# Editing an antibody against ribonuclease P protein component 2

The target is protein component 2 of ribonuclease P from Euryarchaeota, part of the enzyme that trims precursor tRNAs. The site spans exposed β-strands and the helices and loops beside them.

Target sequence: MKNLPSSLRERKRYVAFEVLSAEKISRSELINEILASASSLLGDVGANLCNLWVLNFDGKRGVLRCAHDRVSMVRAALATINRVQGVRVGIHVLGTSGTVKKITETFMIQVDHTP

The binder is an antibody Fv with a heavy chain (HC) and a light chain (LC), numbered sequentially along each chain.

Starting design: VH: EVQLVQSGPEVKKPGASIKVSCRASGYTISVYNTTWVRQAPGQGLEWMGWILIALRMRNSAQKFQGRVTMTTDTSTSTAYMEVRSLRSDDTAVYYCARGGLLDDDDDGPDYWGQGTLVTVSS VL: DIVMTQSPLSLPVTLGQPASISCRSSRGLVHEMMPFLINWFQQRPGQSPRRLIHNVSNRDSGVPDRFSGSGSRTDFTLKISRVEAEDVGVYYCMQDFEDPYTFGQGTKVEIK

The two are predicted to dock like this:
């Protein structure tokens, strides 16, 4: 992996999202629900091809990583989720990017004015 | 070389607040998770929370929510952790540590500060 | 919260002999599509913790190869193949799968 040109490495996309709910949602239960939704829509093989991983999640906002050519499928999987562990939720995609820097600069900067 | 240098020891009275600083060098503080851990005298390690300022995200253990604030000043490469409404059982060594880079499978804290002893006594 | 339980809590060892520390989680820390998220730390007397192992079995840079980690699901192990005098200290496992991140109680390793 280290010796390959960057153009041959696994390419990734990042999806910034927020969870609209009355309660904070645990990372592990959110991951479980995302994987379940992807499997329901795409089958187990299709879900595996998405290479999904929730990178950071604070109970309301997060970033996930997926295969670069699976963003539309991942957005569909997120859109079908309406409950996590019995708590009613909606998942809104804030934006997508090929780099972490762009996702922070474009989609995540609007919130932090506090010390 | 990666280093985290924390502010010096402090003695506080119950009800006061403490703000511990953690100056990072050798890396870009904004794109790494900064993790806070404390250790009461003779006790084990207790995770307090993390901050990742590049995503403007933070989280803390439920027992600290409402009285712990974590911030980062990227212009000075310094993370801060404030504990309000101190009690005697908040007496501990407080550590900052560098957590994971966002696009890295390694999220655990790899480099640690020297620790800041905070003593809360009347 | 995920509880991490270490065994033993006190481990007297003879120089040059192997040592083994167990860490058990209160729930599975492995998903088919997620990496293992167990870390091991060493805290020498009077010092800050030092990470030895990340992601179950990956040795950190500069950590001697006598340290190794293994395990899966709920059961994880740190091994020291030949204990040296400098290995005295307290060892902690930690999960970073779910907030709050949690440590085991610590295992105090000391020379007999």
């Amino acid at each position: 992996m280290k010796n390959l040109p960057s153009s041959l490495r696994e390419r990734k996309r990042y999806v910034a999202f927020e969870v609209l709910s009355a309660e904070k949602i645990s990372r592990s239960e959110l991951i479980n629900e995302i994987l379940a939704s992807a499997s329901s829509l795409l089958g187990d093989v299709g879900a595996n091809l998405c290479n999904l991983w929730v990178l950071n999640f604070d109970g309301k906002r997060g970033v996930l990583r997926c295969a670069h050519d699976r963003v539309s499928m991942v957005r569909a999987a997120l859109a079908t989720i309406n409950r996590v562990q019995g708590v009613r939720v909606g998942i809104h995609v804030l934006g997508t990017s090929g780099t972490v820097k762009k996702i922070t600069e474009t989609f995540m900067i609007q919130v932090d004015h506090t010390p | 070389e990666v280093q985290l240098v924390q502010s010096g020891p402090e003695v506080k009275k119950p009800g006061a607040s403490i703000k511990v600083s953690c100056r990072a060098s050798g890396y870009t503080i904004s794109v790494y998770n900064t993790t806070w851990v404390r250790q009461a005298p003779g006790q084990g390690l207790e995770w307090m929370g993390w901050i990742l300022i590049a995503l403007r995200m933070r989280n803390s253990a439920q027992k600290f929510q409402g009285r712990v604030t974590m911030t980062t000043d990227t212009s000075t490469s310094t993370a801060y952790m404030e504990v309000r409404s101190l009690r005697s059982d908040d007496t501990a060594v407080y550590y900052c540590a560098r957590g994971g880079l966002l696009d890295d499978d390694d999220d655990g804290p790899d480099y640690w500060g020297q620790g800041t002893l905070v003593t809360v006594s009347s | 919260d995920i509880v991490m339980t270490q065994s033993p809590l006190s481990l007297p060892v003879t120089l040059g002999q192997p040592a083994s520390i167990s860490c058990r989680s209160s729930r599975g820390l492995v998903h088919e599509m997620m990496p293992f998220l167990i870390n091991w730390f060493q805290q020498r007397p009077g010092q800050s913790p030092r990470r030895l192992i990340h992601n179950v079995s990956n040795r950190d840079s500069g950590v001697p190869d006598r340290f190794s980690g293994s395990g899966s699901r709920t059961d994880f192990t740190l091994k020291i193949s030949r204990v040296e005098a400098e290995d005295v200290g307290v060892y902690y496992c930690m999960q970073d799968f779910e907030d709050p991140y949690t440590f085991g109680q610590g295992t105090k390793v000391e020379i007999k």

All structures and effects here come from computer prediction, and none is confirmed by experiment. Binder residues carry HC or LC; unprefixed residues belong to the target. Each mutant is compared with the parent, the best design so far.

## HC R58→T, LC R27→N and LC E32→L

HC R58 grazes D58, LC R27 hydrogen-bonds to S28, and LC E32 has no stable contact. What does removing these charges do?

Result: Predicted affinity is lower, and the parent stays. The mutant has no reliable pose, so losing the S28 bond is only a possible cause.

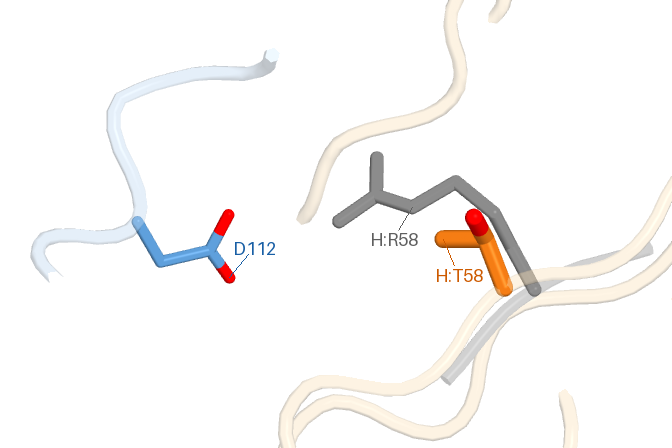
HC R58→T with target D112; in all close-ups the old side chain is gray, the new one orange and the target's residues blue. Only one of the repeated predictions is pictured each time, with dashes for its possible hydrogen bonds; a bond that most other predictions lack is treated as absent in the text.

## HC L101→I, LC E32→R and LC P35→R

HC L101 and LC E32 make no lasting contact, while LC P35 rests on W53. How do two arginines and an isoleucine fare?

Result: The mutant has higher predicted affinity and becomes the parent. LC R32 hydrogen-bonds to N48, LC R35 still packs on W53, and HC I101 remains uninvolved. The new bond may help offset LC R35's proximity to positive R65 and the loss of HC D105's salt bridge to R65.

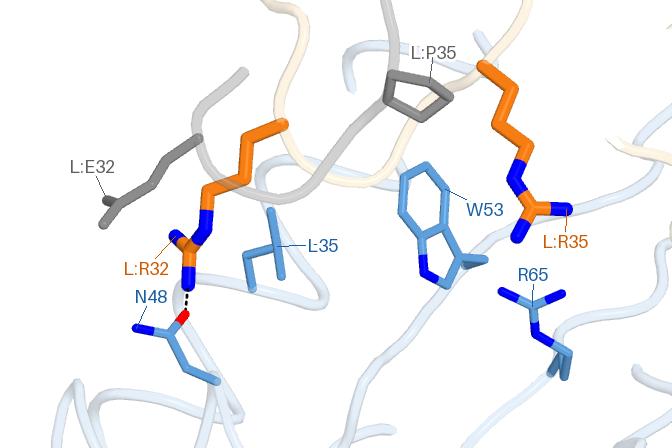
LC P35→R and LC E32→R with target L35, N48, W53 and R65.

## HC N59→H, HC L102→V and LC M33→E

HC N59 hydrogen-bonds to K24, HC L102 packs against L55, V63 and V100, and LC M33 against L35 and L52. Can these contacts adapt?

Result: Predicted affinity is much lower, with no trustworthy pose, and the edits are dropped. Valine may fall short of its partners, and glutamate beside two leucines probably pays for shedding water.

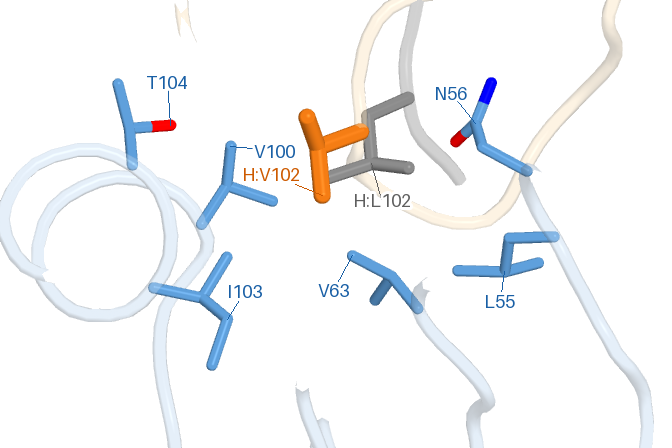
HC L102→V with target L55, N56, V63, V100, I103 and T104.

## HC V31→D and LC E98→D

HC V31 has no steady partner; LC E98 hydrogen-bonds to S26 and S28. What happens with aspartate at both?

Result: Both edits carry forward, as predicted affinity is higher. LC D98 keeps the serine bonds and also bonds to the backbone of R27 and S28, while HC D31 has no regular contact. The shorter acid plausibly fits the start of this helix, where backbone NH groups are free, though it is not tested alone.

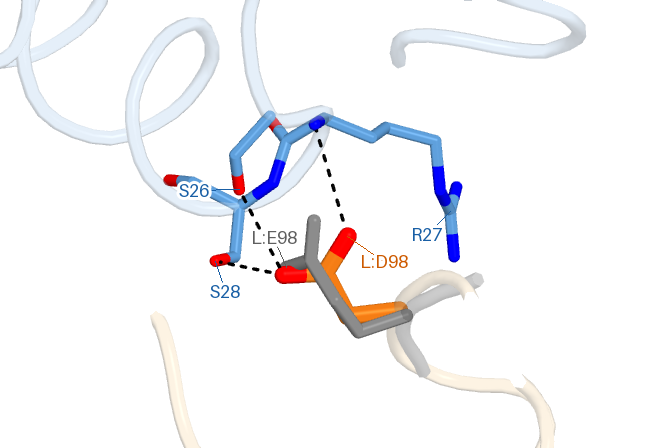
LC E98→D with target S26, R27 and S28.

## HC L55→F

HC L55, in CDR-H2, lies against N56, V63, T104 and F107. How does a ring compare?

Result: This edit alone gives lower predicted affinity, so leucine stays. The ring reaches I103 but leaves N56, and HC D103 loses contact with L55. The extra bulk probably disturbs neighboring packing.

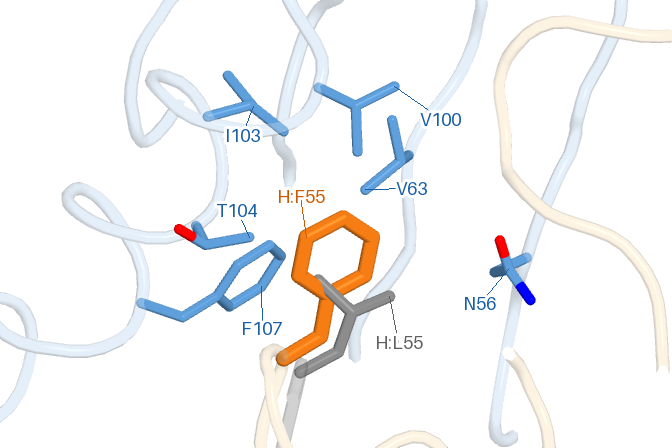
HC L55→F with target N56, V63, V100, I103, T104 and F107.

## HC I53→E and LC L37→Y

Neither HC I53 nor LC L37 touches the target consistently in this parent. What do an acid and a tyrosine change?

Result: The parent stands, since the mutant's predicted affinity is lower. LC Y37 packs on W53, but LC R35 leaves W53, LC M34 leaves I31, and LC D96 loses a backbone bond to R27. Tyrosine may crowd its neighbors, or the new HC charge may be responsible.

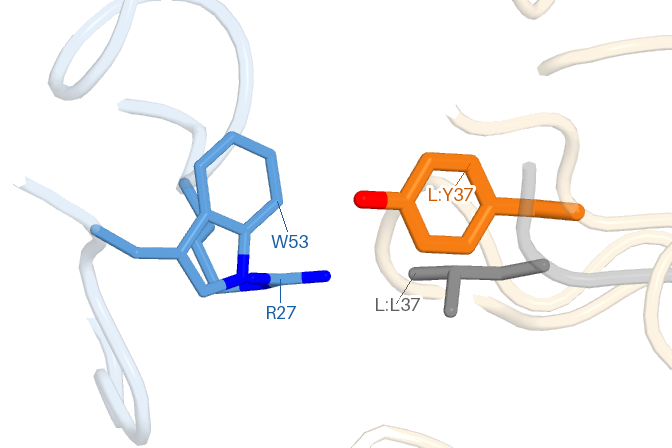
LC L37→Y with target R27 and W53.

## HC L55→F and HC M57→L

HC L55 touches N56, V63, T104 and F107; HC M57 covers D58, R61, G62 and F107. What if both change together?

Result: Predicted affinity comes out lower, and neither edit is kept. The pose shifts, both positions lose F107, HC L57 leaves D58, and HC N59's bond to K24 disappears. Leucine apparently fails to compensate for the ring.

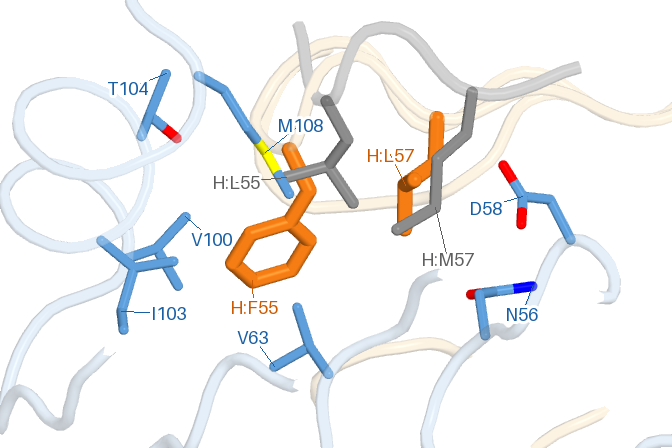
HC L55→F and HC M57→L with target N56, D58, V63, V100, I103, T104 and M108.

## HC L52→I and LC D98→N

HC L52 brushes N56, and LC D98 bonds to S26, R27 and S28. Do similarly sized replacements matter?

Result: Far lower predicted affinity leaves the parent in place. No dependable pose emerges. Neutral asparagine may suit the helix's hydrogen-bond donors less than aspartate, though isoleucine's branching could also contribute.

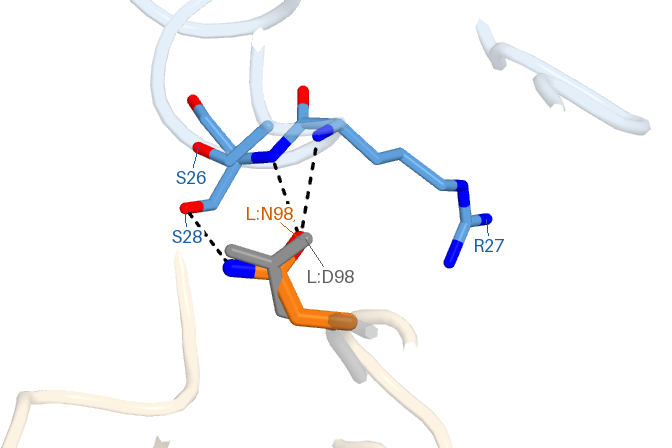
LC D98→N with target S26, R27 and S28.

## HC M57→F

HC M57 lies across D58, R61, G62 and F107. How does phenylalanine fare here?

Result: With higher predicted affinity, this mutant is the new parent. HC F57 keeps those partners and adds N56. A flat ring probably covers the surface over G62 well, since glycine has no side chain in the way.

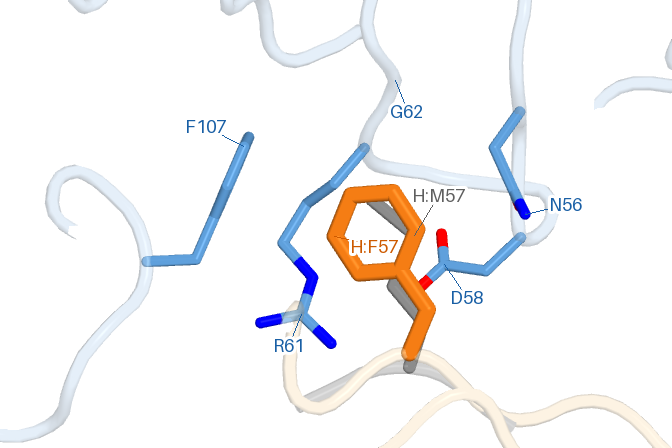
HC M57→F with target N56, D58, R61, G62 and F107.

## HC R56→I and LC D98→W

HC R56 makes a backbone hydrogen bond to R61 and packs on M108 and I109. LC D98 holds S26, R27 and S28. What do hydrophobic replacements do?

Result: Predicted affinity is much lower, the pose is uncertain, and both edits are discarded. Tryptophan cannot reproduce a carboxylate's bonds, a likely cost, although the HC edit clouds the attribution.

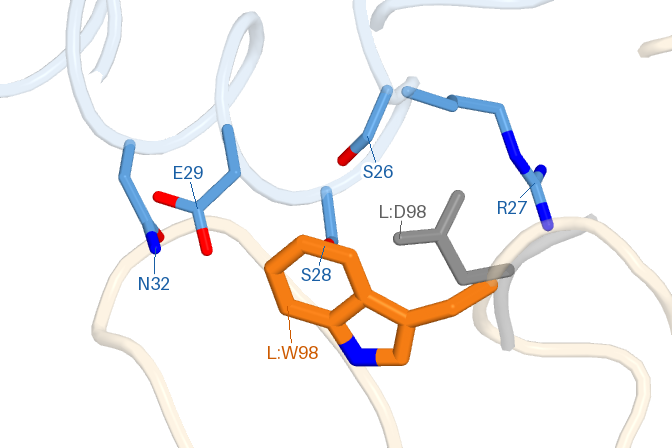
LC D98→W, laid onto the parent's pose, with target S26, R27, S28, E29 and N32.

## HC F57→Y and LC R27→S

HC F57 contacts N56, D58, R61, G62 and F107. LC R27 now has a salt bridge to E29 besides its S28 bond. What follows from tyrosine and serine?

Result: The parent remains, as predicted affinity is far lower. No convincing pose forms. Serine cannot make the salt bridge, and the added hydroxyl may lack room; either could explain the drop.

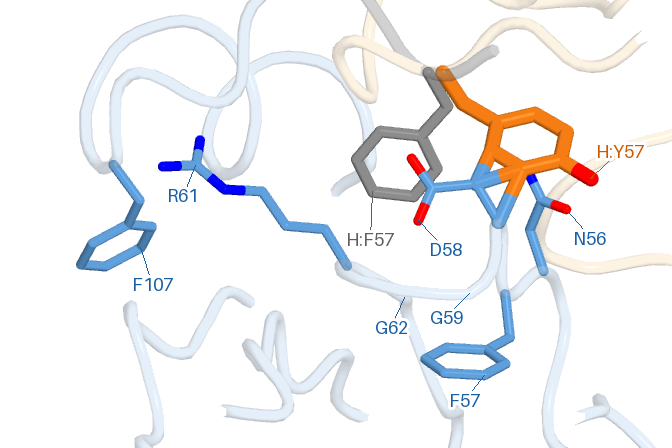
HC F57→Y with target N56, F57, D58, G59, R61, G62 and F107.

## HC R58→Q and HC L102→W

HC R58 skims D58, while HC L102, in CDR-H3, sits on L55 and V100. What do glutamine and a large ring bring?

Result: The mutant is set aside with much lower predicted affinity. HC Q58 still skims D58. HC W102 touches V63, V100 and I103 but leaves L55, as does HC D103, and HC L55 loses F107. This suggests crowding that a new salt bridge from HC D107 to R27 cannot offset.

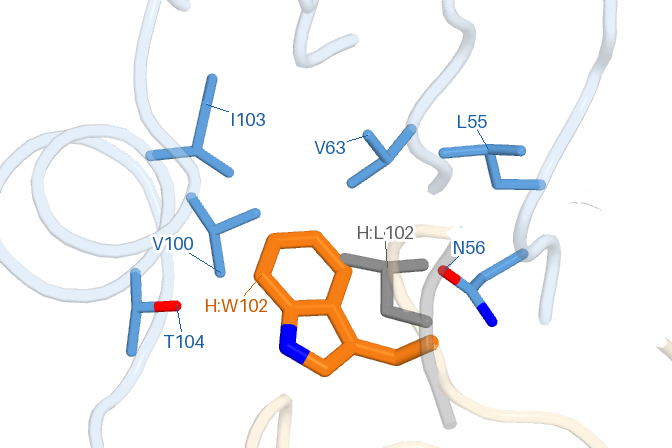
HC L102→W with target L55, N56, V63, V100, I103 and T104.

## HC A54→P and HC L102→F

HC A54 lightly touches T104 and M108; HC L102 packs on L55 and V100. How do proline and phenylalanine compare?

Result: Predicted affinity is far lower, so the parent is unchanged. HC F102 adds N56 and V63, HC P54 has no steady contact, and LC R27 loses its salt bridge while HC R56 gains one to D112. These contacts do not explain so large a drop; proline may strain the loop.

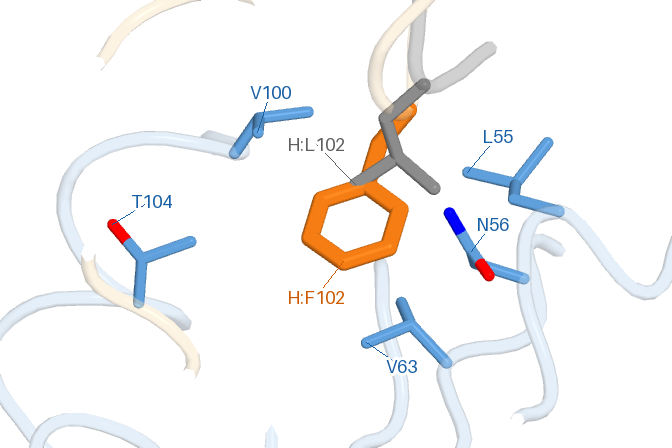
HC A54→P is paired with the edit shown, HC L102→F, drawn with target L55, N56, V63, V100 and T104.

## HC D103→L and LC R32→S

HC D103 forms salt bridges with K12 and R65, hydrogen-bonds to Y14, and packs on Y14 and L55. LC R32 now leans on L35. What does removing both charges do?

Result: Predicted affinity is higher, and both edits are kept. HC L103 packs on Y14, L55, V63 and V100 and makes a backbone hydrogen bond to N56; LC S32 only grazes L35. Covering this nonpolar patch may be worth more than the salt bridges, though neither edit is isolated.

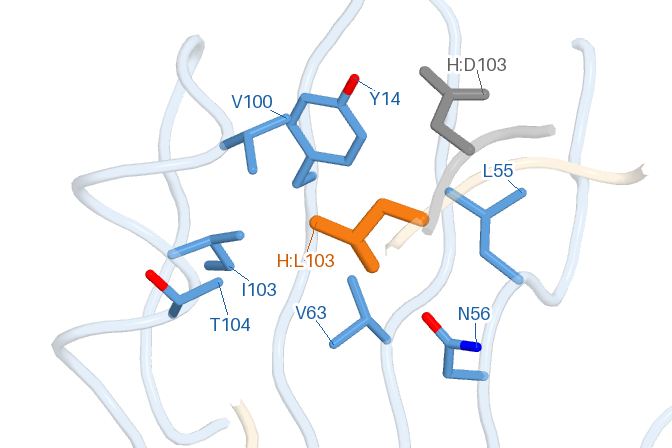
HC D103→L with target Y14, L55, N56, V63, V100, I103 and T104.

## The final design

This last mutant is the best overall, with a confidently modelled interface and much higher predicted affinity than the start. It carries HC V31→D, HC M57→F, HC L101→I, HC D103→L, LC E32→S, LC P35→R and LC E98→D.

Final sequence: VH: EVQLVQSGPEVKKPGASIKVSCRASGYTISDYNTTWVRQAPGQGLEWMGWILIALRFRNSAQKFQGRVTMTTDTSTSTAYMEVRSLRSDDTAVYYCARGGILLDDDDGPDYWGQGTLVTVSS VL: DIVMTQSPLSLPVTLGQPASISCRSSRGLVHSMMRFLINWFQQRPGQSPRRLIHNVSNRDSGVPDRFSGSGSRTDFTLKISRVEAEDVGVYYCMQDFDDPYTFGQGTKVEIK

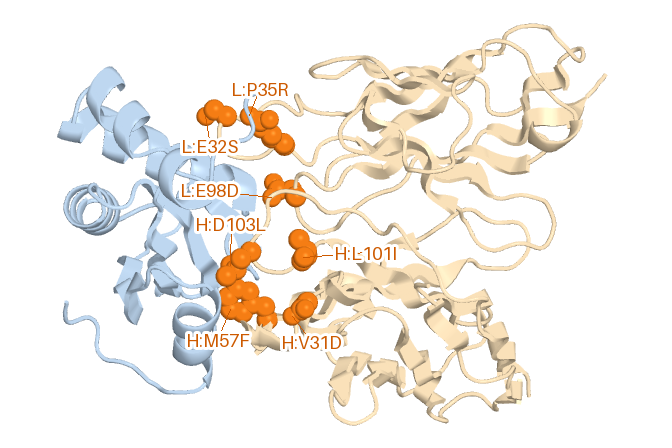
The final complex, with the target pale blue, the binder pale orange and side chains that differ from the start as orange spheres.

## What this target wants

The predictions favor leucines at HC 55, 102 and 103 against the largely nonpolar surface of Y14, L55, V63, V100, T104 and F107, and phenylalanine at HC 57 over G62. They favor aspartate at LC 98 against S26, R27 and S28. Supporting contacts come from HC N59 at K24, LC R27 at S28, LC M33 and LC M34 on L35, L52 and I31, and LC R35 on W53.

They disfavor phenylalanine at HC 55 and, less certainly because other edits accompany them, resizing HC L102, removing the acid at LC 98, shortening LC R27 or putting a charge at LC 33.